The target is the GpW protein from Alphaproteobacteria, possibly a single domain of it.

Target sequence: MTLIELKARHSALLAARYSGTRSVSYDGKSVTYGSDAEMAAAIADIERRIAAMERGPGRIFRPHAVKDL

Starting minibinder sequence: SSSVIREKRQMFRKYTIAKLGAGEEALSEAKENGLSPKVLSRLKKLLKEFKKLAKKDEKRVLKNNRFSPKMQKTVSKINPIIKKLLKKIESQ

Folding the sequences together gives this model.
Amino acid sequence: MTLIELKARHSALLAARYSGTRSVSYDGKSVTYGSDAEMAAAIADIERRIAAMERGPGRIFRPHAVKDL
Amino acid sequence: SSSVIREKRQMFRKYTIAKLGAGEEALSEAKENGLSPKVLSRLKKLLKEFKKLAKKDEKRVLKNNRFSPKMQKTVSKINPIIKKLLKKIESQ
Repeated sequence: MTLIELKARHSALLAARYSGTRSVSYDGKSVTYGSDAEMAAAIADIERRIAAMERGPGRIFRPHAVKDL
Repeated sequence: SSSVIREKRQMFRKYTIAKLGAGEEALSEAKENGLSPKVLSRLKKLLKEFKKLAKKDEKRVLKNNRFSPKMQKTVSKINPIIKKLLKKIESQ
């Protein structure tokens, strides 16, 4: 999944959440969330993926990937 | 409560940043792939307009709990351009 696609999905999900809807449609696919909390978790996951692609290494994995030498 | 209002403001600002970020990423990829200068120019103008509207209309959007008509119209023009660029990049 490209960074553009992640960012487009991120903005669509945020717009839906702000509007109080549970359904998001993008790229011809529709996802319905069971709760606002589930929607918030999906947003957080996308944000982690975007951060990983923009910065590269170490944000989540830094203690175990490099230090144990 | 005041924490609810702060959360809504944060959500709106996060959305604004995310929409601009998607647009800027699309501009960067289109430039790198030599895509239409006309599409680039149009997207740039729409993103500038969106940024301006988001700042101008923030208080009203938060009070009404919905995007302003001008914001909605601008987004409706941005989204198809990003989708078209994504399809073009994927086909390359």

All structures here are computer models, and every effect on binding is predicted by scoring them, not measured.

## Round 1: position 12

What does changing F to M at position 12, in the binder's first helix, do?

The variant is inferior by the score, so the starting design remains the reference. Methionine lies against target Y18 as phenylalanine did, but binder L62 loses touch with that tyrosine. A flexible chain may support this cluster less well than a rigid ring.

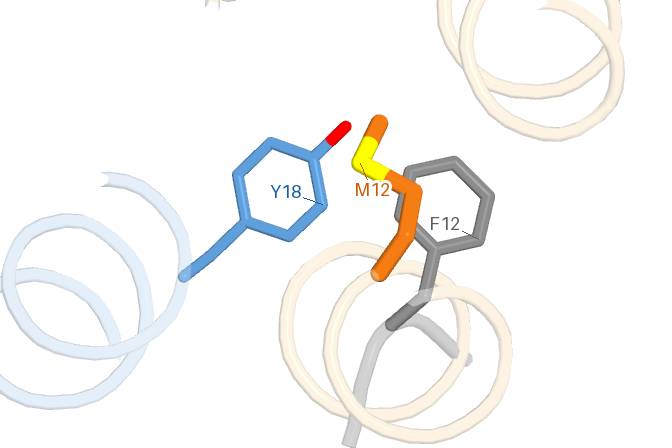
F to M at position 12 beside target Y18, with the old side chain gray, the new one orange and target residues blue. Dashes in these pictures mark polar contacts in a single prediction; the text follows the consensus of the predictions, so the two can differ.

## Round 2: positions 61, 66 and 89

What comes of V to F at position 61 and R to M at position 66, both in a binder loop, with I to M at position 89 in the third helix?

By the score, the trio is inferior. F61 still touches target Y18 but lacks valine's hydrogen bond to its backbone, M66 makes no lasting contact, and M89 settles against target I4. Binder N65 gains a hydrogen bond to Y18, while binder F12, L62 and F67 all leave it. That loss of packing may be the cost, though no single mutation can be blamed.

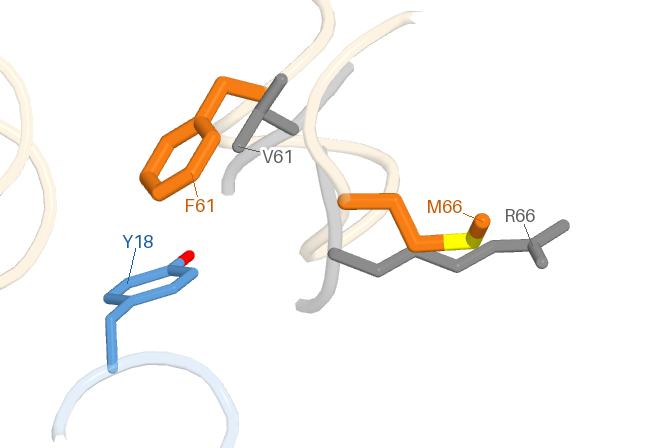
V to F at position 61 and R to M at position 66, with target Y18.

## Round 3: position 26

How does the binder fare with A to F at position 26, in the first helix?

It is far inferior by the score. The alanine only grazes target I4, and with phenylalanine there is no reliable model of the complex. Perhaps the site has no room for a ring.

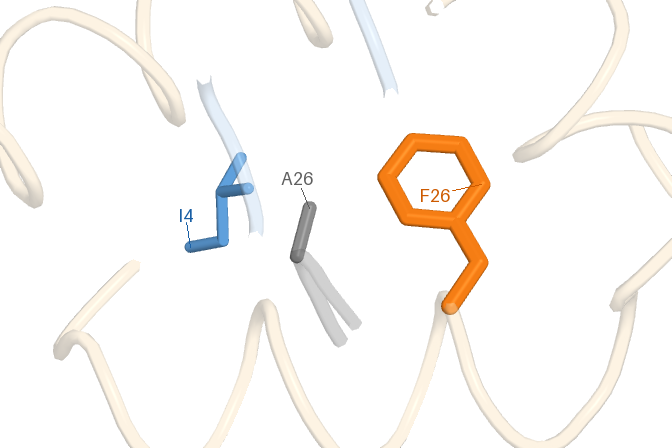
A to F at position 26, laid onto the reference pose near target I4.

## Round 4: positions 26 and 89

What about A to Y at position 26, together with I to T at position 89?

This pair is also inferior by the score, and by a wide margin. Both original residues lightly brush target I4, and the variant's placement is uncertain. A second ring at 26 fits the idea of crowding, but the threonine could contribute too.

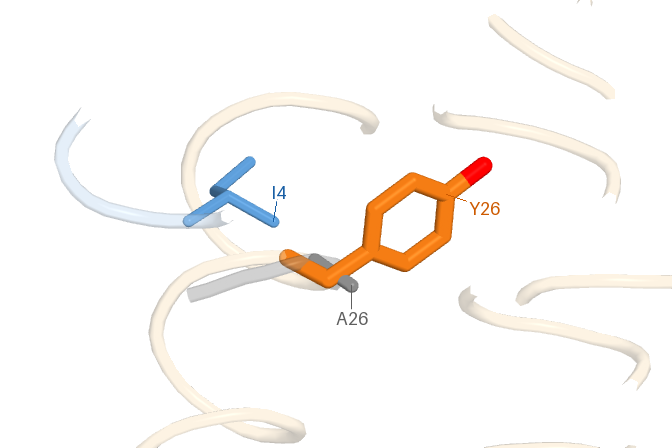
A to Y at position 26, with target I4.

## Round 5: position 18

What follows from A to S at position 18, in the first helix?

The variant is far superior by the score and becomes the reference. Serine keeps alanine's fit against target H10 and S11 and adds a hydrogen bond to H10. Elsewhere, binder A22 picks up target A8, while binder F12 and K14 slip off target Y18 and L14 respectively. The likely benefit is a hydroxyl that finds a polar partner while adding little bulk.

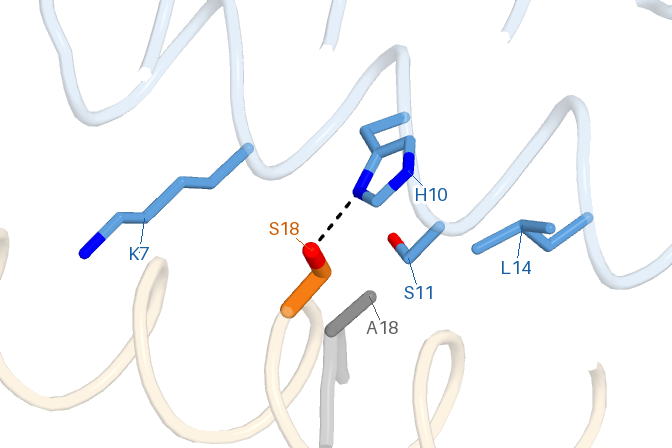
A to S at position 18, among target K7, H10, S11 and L14.

## Round 6: positions 8, 19 and 25

How does the first helix respond to K to W at position 8, K to S at position 19 and E to Y at position 25?

The score rates the result far inferior. In the reference, binder K8 rests on target Y18, binder K19 hydrogen-bonds to target S11, and binder E25 forms a salt bridge with target K7. The variant cannot be placed with confidence. Tyrosine removes the charge that bridge needs, but the three effects cannot be separated.

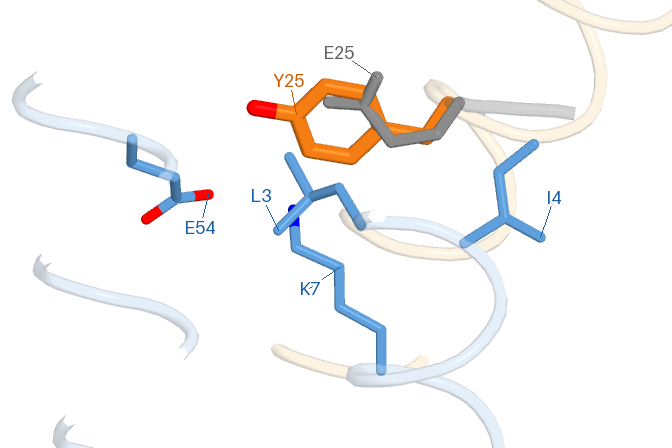
E to Y at position 25, laid onto the reference pose near target L3, I4, K7 and E54.

## Round 7: positions 15, 21 and 83

What is the effect of Y to F at position 15 and G to S at position 21, in the first helix, plus K to P at position 83 in the third?

Together they are superior by the score, and all three enter the reference. F15 covers target S11, L14 and A15 just as tyrosine did, suggesting that the hydroxyl is dispensable. S21 hydrogen-bonds to target K7, which glycine scarcely reached. P83 nestles against target Y26 and D27, where lysine only skimmed D27, and binder K87 gains a salt bridge to D27. Proline usually strains a helix, so these contacts may offset a cost. The credit belongs to the set.

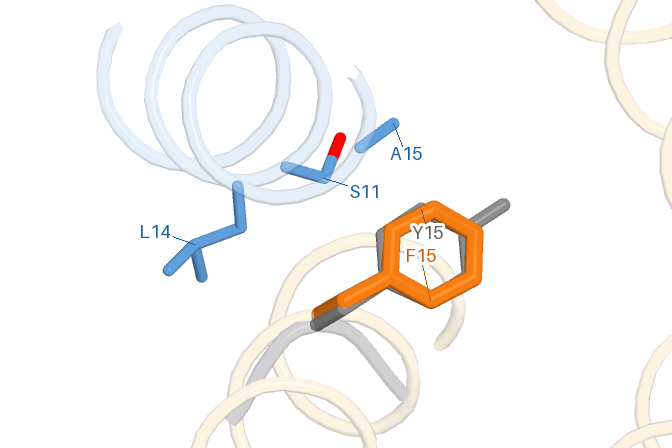
Y to F at position 15, against target S11, L14 and A15.

## Round 8: positions 12, 19 and 67

What happens with F to P at position 12, K to E at position 19 and, in the loop, F to A at position 67?

The design comes out far inferior by the score, with no dependable binding arrangement. Before the mutations, binder F12 only just reaches target Y18, binder K19 lies on target S11, and binder F67 covers target A15 and Y18. A proline within the first helix, a reversed charge and a lost ring are all plausible causes.

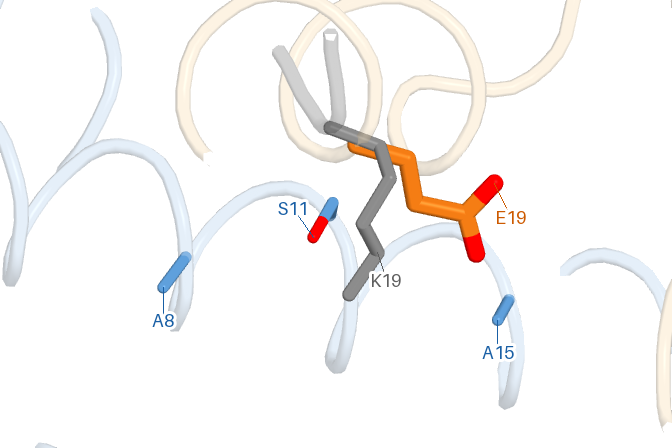
K to E at position 19, laid onto the reference pose near target A8, S11 and A15.

## Round 9: position 25

Where does E to I at position 25 leave the binder?

It ends up far inferior by the score. Isoleucine keeps glutamate's packing against target I4 and K7 and adds target L3, but cannot form the salt bridge to K7. New contacts elsewhere, including a hydrogen bond from binder S18 to the K7 backbone, do not compensate. The negative charge appears to matter more here than extra hydrophobic contact.

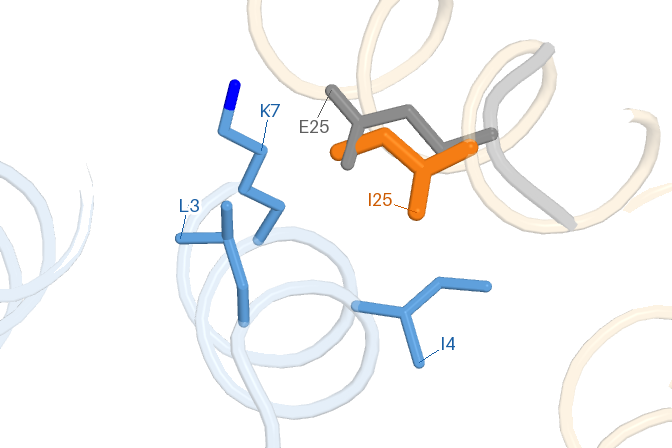
E to I at position 25, with target L3, I4 and K7.

## Round 10: positions 64, 83 and 87

How do N to D at position 64 in the loop, P to F at position 83 and K to R at position 87 work together?

The combination is inferior by the score. Neither residue at 64 holds a contact with the target. On the third helix, F83 adds target E5 and A8 to proline's partners, and R87 forms salt bridges to both E5 and D27. Binder K14 loses some packing against target E47, but the mostly richer contacts leave this result unexplained.

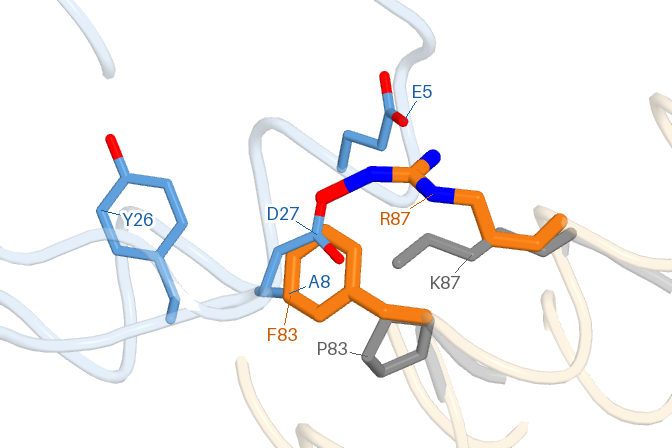
P to F at position 83 and K to R at position 87, with target E5, A8, Y26 and D27.

## Round 11: positions 11 and 25

What do M to L at position 11 and E to D at position 25, both in the first helix, bring?

This variant is superior by the score and takes over as the reference. Leucine lies against target R17 and Y18, as methionine did. Aspartate packs less against target K7 but preserves the salt bridge. Binder S18 gains hydrogen bonds to the backbone of target K7 and S11, and binder K14 returns to target L14. The shorter side chains may let the helix sit closer, though this round cannot divide the credit.

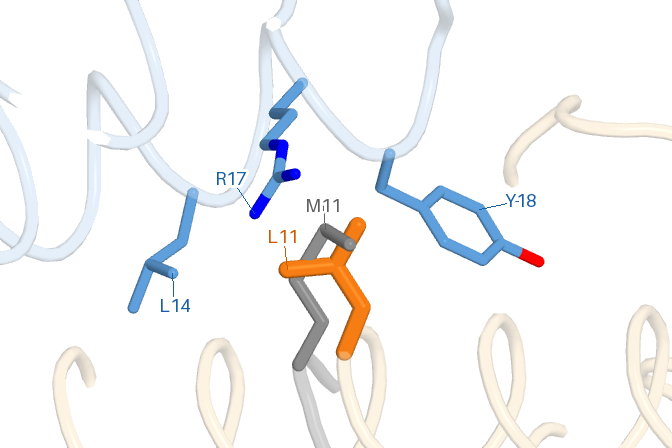
M to L at position 11, with target L14, R17 and Y18.

## Round 12: position 79

Does N to L at position 79, in the third helix, make a difference?

By the score it is far inferior, and the bound position becomes uncertain. The asparagine has no regular target partner, so contacts offer no explanation. Leucine might disturb the binder's own fold.

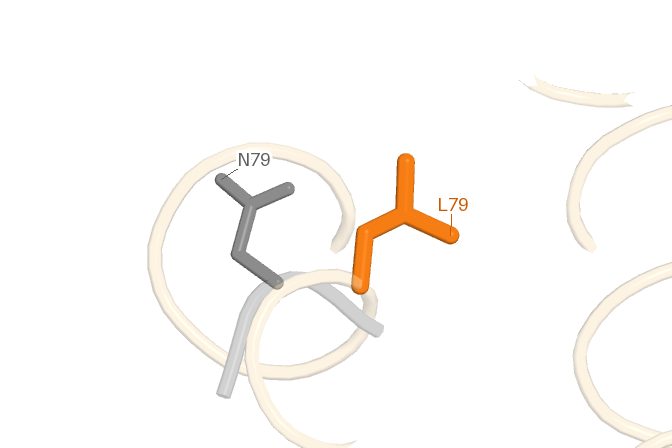
N to L at position 79, laid onto the reference pose, with no target residue near enough to draw.

## Round 13: positions 11 and 86

What results from L to F at position 11 with L to S at position 86, in the third helix?

The pair proves far inferior by the score. F11 keeps target R17 but trades target Y18 for L14. S86 hardly reaches target I4 and E5, which leucine packed against. Weaker packing at two separate sites probably hurts, in unknown proportions.

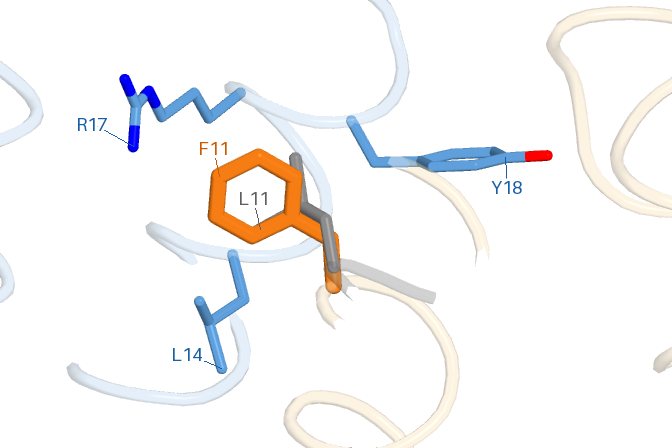
L to F at position 11, with target L14, R17 and Y18.

## Round 14: positions 14 and 79

How does K to R at position 14, in the first helix, perform alongside N to L at position 79?

The score puts this variant far below the reference. Binder K14 lies on target L14 and forms a salt bridge with target E47, but the variant gives no trustworthy complex to compare. Since L79 alone has the same effect, the arginine need not be responsible.

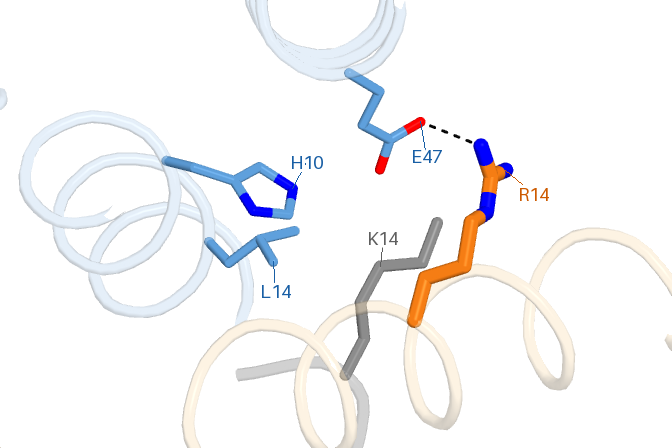
K to R at position 14, with target H10, L14 and E47.

## Round 15: position 11

What does L to M at position 11, restoring the starting residue, reveal?

Methionine is inferior by the score. It still touches target R17 and Y18, but three other contacts disappear: binder F12 with target Y18, binder N65 with target S19, and the hydrogen bond from binder S18 to the target S11 backbone. This isolates a benefit of leucine, whose compact, branched shape may seat the helix better.

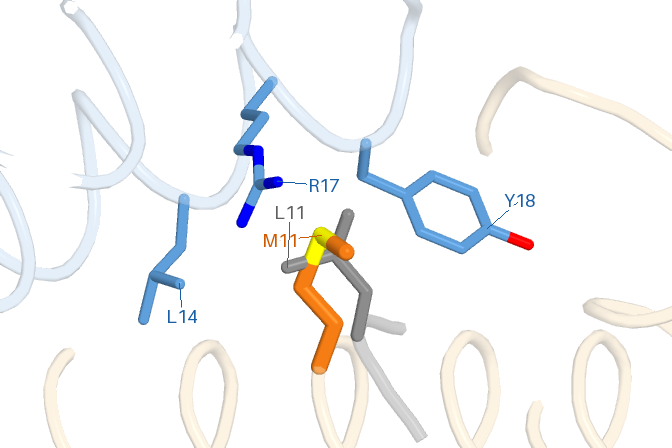
L to M at position 11, with target L14, R17 and Y18.

## Round 16: position 14

How does K to H at position 14 compare?

It is far inferior by the score. Histidine keeps the contact with target L14 but loses the salt bridge to target E47, and binder N65 leaves target S19. Shorter and mostly uncharged, histidine is probably a poor partner for that glutamate.

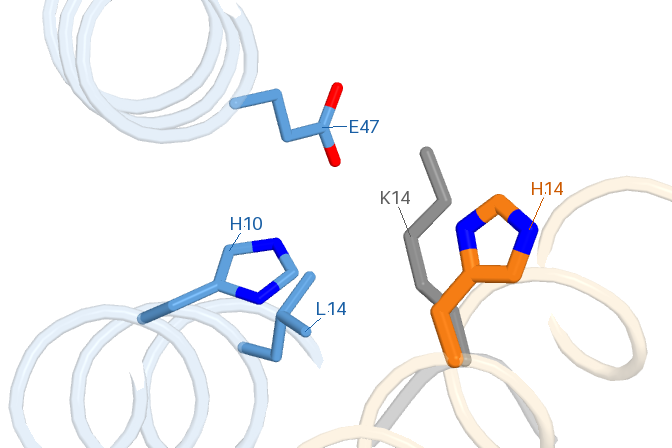
K to H at position 14, with target H10, L14 and E47.

## Round 17: position 14

And what about K to R at position 14 by itself?

The two designs are about level by the score, and lysine stays. Arginine preserves both the packing on target L14 and the salt bridge to E47, although it nears the like charge of target R17. A long, positive side chain seems to be what counts, which also points to L79 as the trouble in round 14.

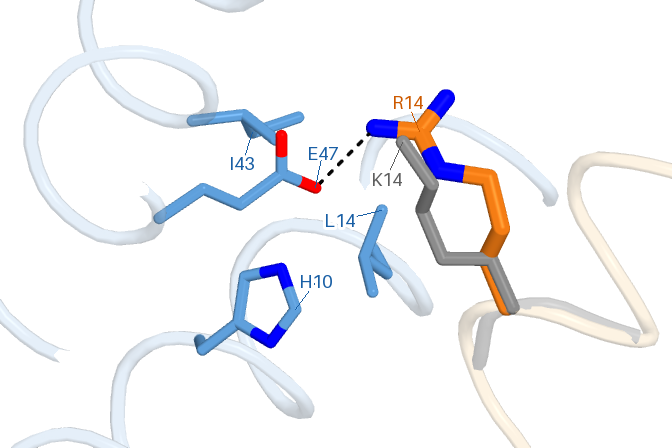
K to R at position 14, with target H10, L14, I43 and E47.

## What the target wants

The best design is the reference from round 11, far superior to the start by the score and confidently modelled. It carries L11, F15, S18, S21, D25 and P83.

Final sequence: SSSVIREKRQLFRKFTISKLSAGEDALSEAKENGLSPKVLSRLKKLLKEFKKLAKKDEKRVLKNNRFSPKMQKTVSKINPIIPKLLKKIESQ

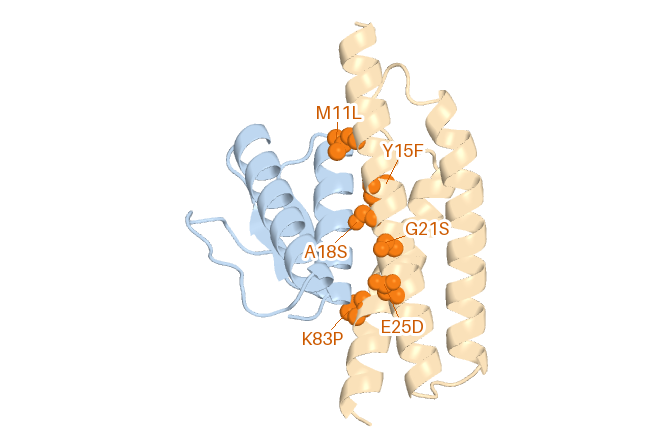
The final complex, with the target pale blue, the binder pale orange and side chains that differ from the start as orange spheres.

The predictions favor a first helix with suitable charges on either side of a small polar residue. Position 14 needs lysine or arginine facing target E47, position 25 an acid facing target K7, and position 18 a serine that hydrogen-bonds to target H10 and the nearby backbone. Binder K19 and S21 add hydrogen bonds to target S11 and K7.

Hydrophobic packing completes the modelled interface. Binder L11, F12, V61 and F67 gather around target Y18, with leucine preferred to methionine at 11 and phenylalanine to methionine at 12. Binder F15 covers target L14 and A15. On the third helix, L86 meets target I4, while P83 and K87 engage target D27. Support for F15, S21, P83 and aspartate over glutamate at 25 comes only from combined mutations.

The predictions argue against removing the charge at 14 or 25, placing an aromatic ring at 26, or putting leucine at 79. Extra contacts alone do not ensure stronger predicted binding, especially when they come at the expense of a salt bridge.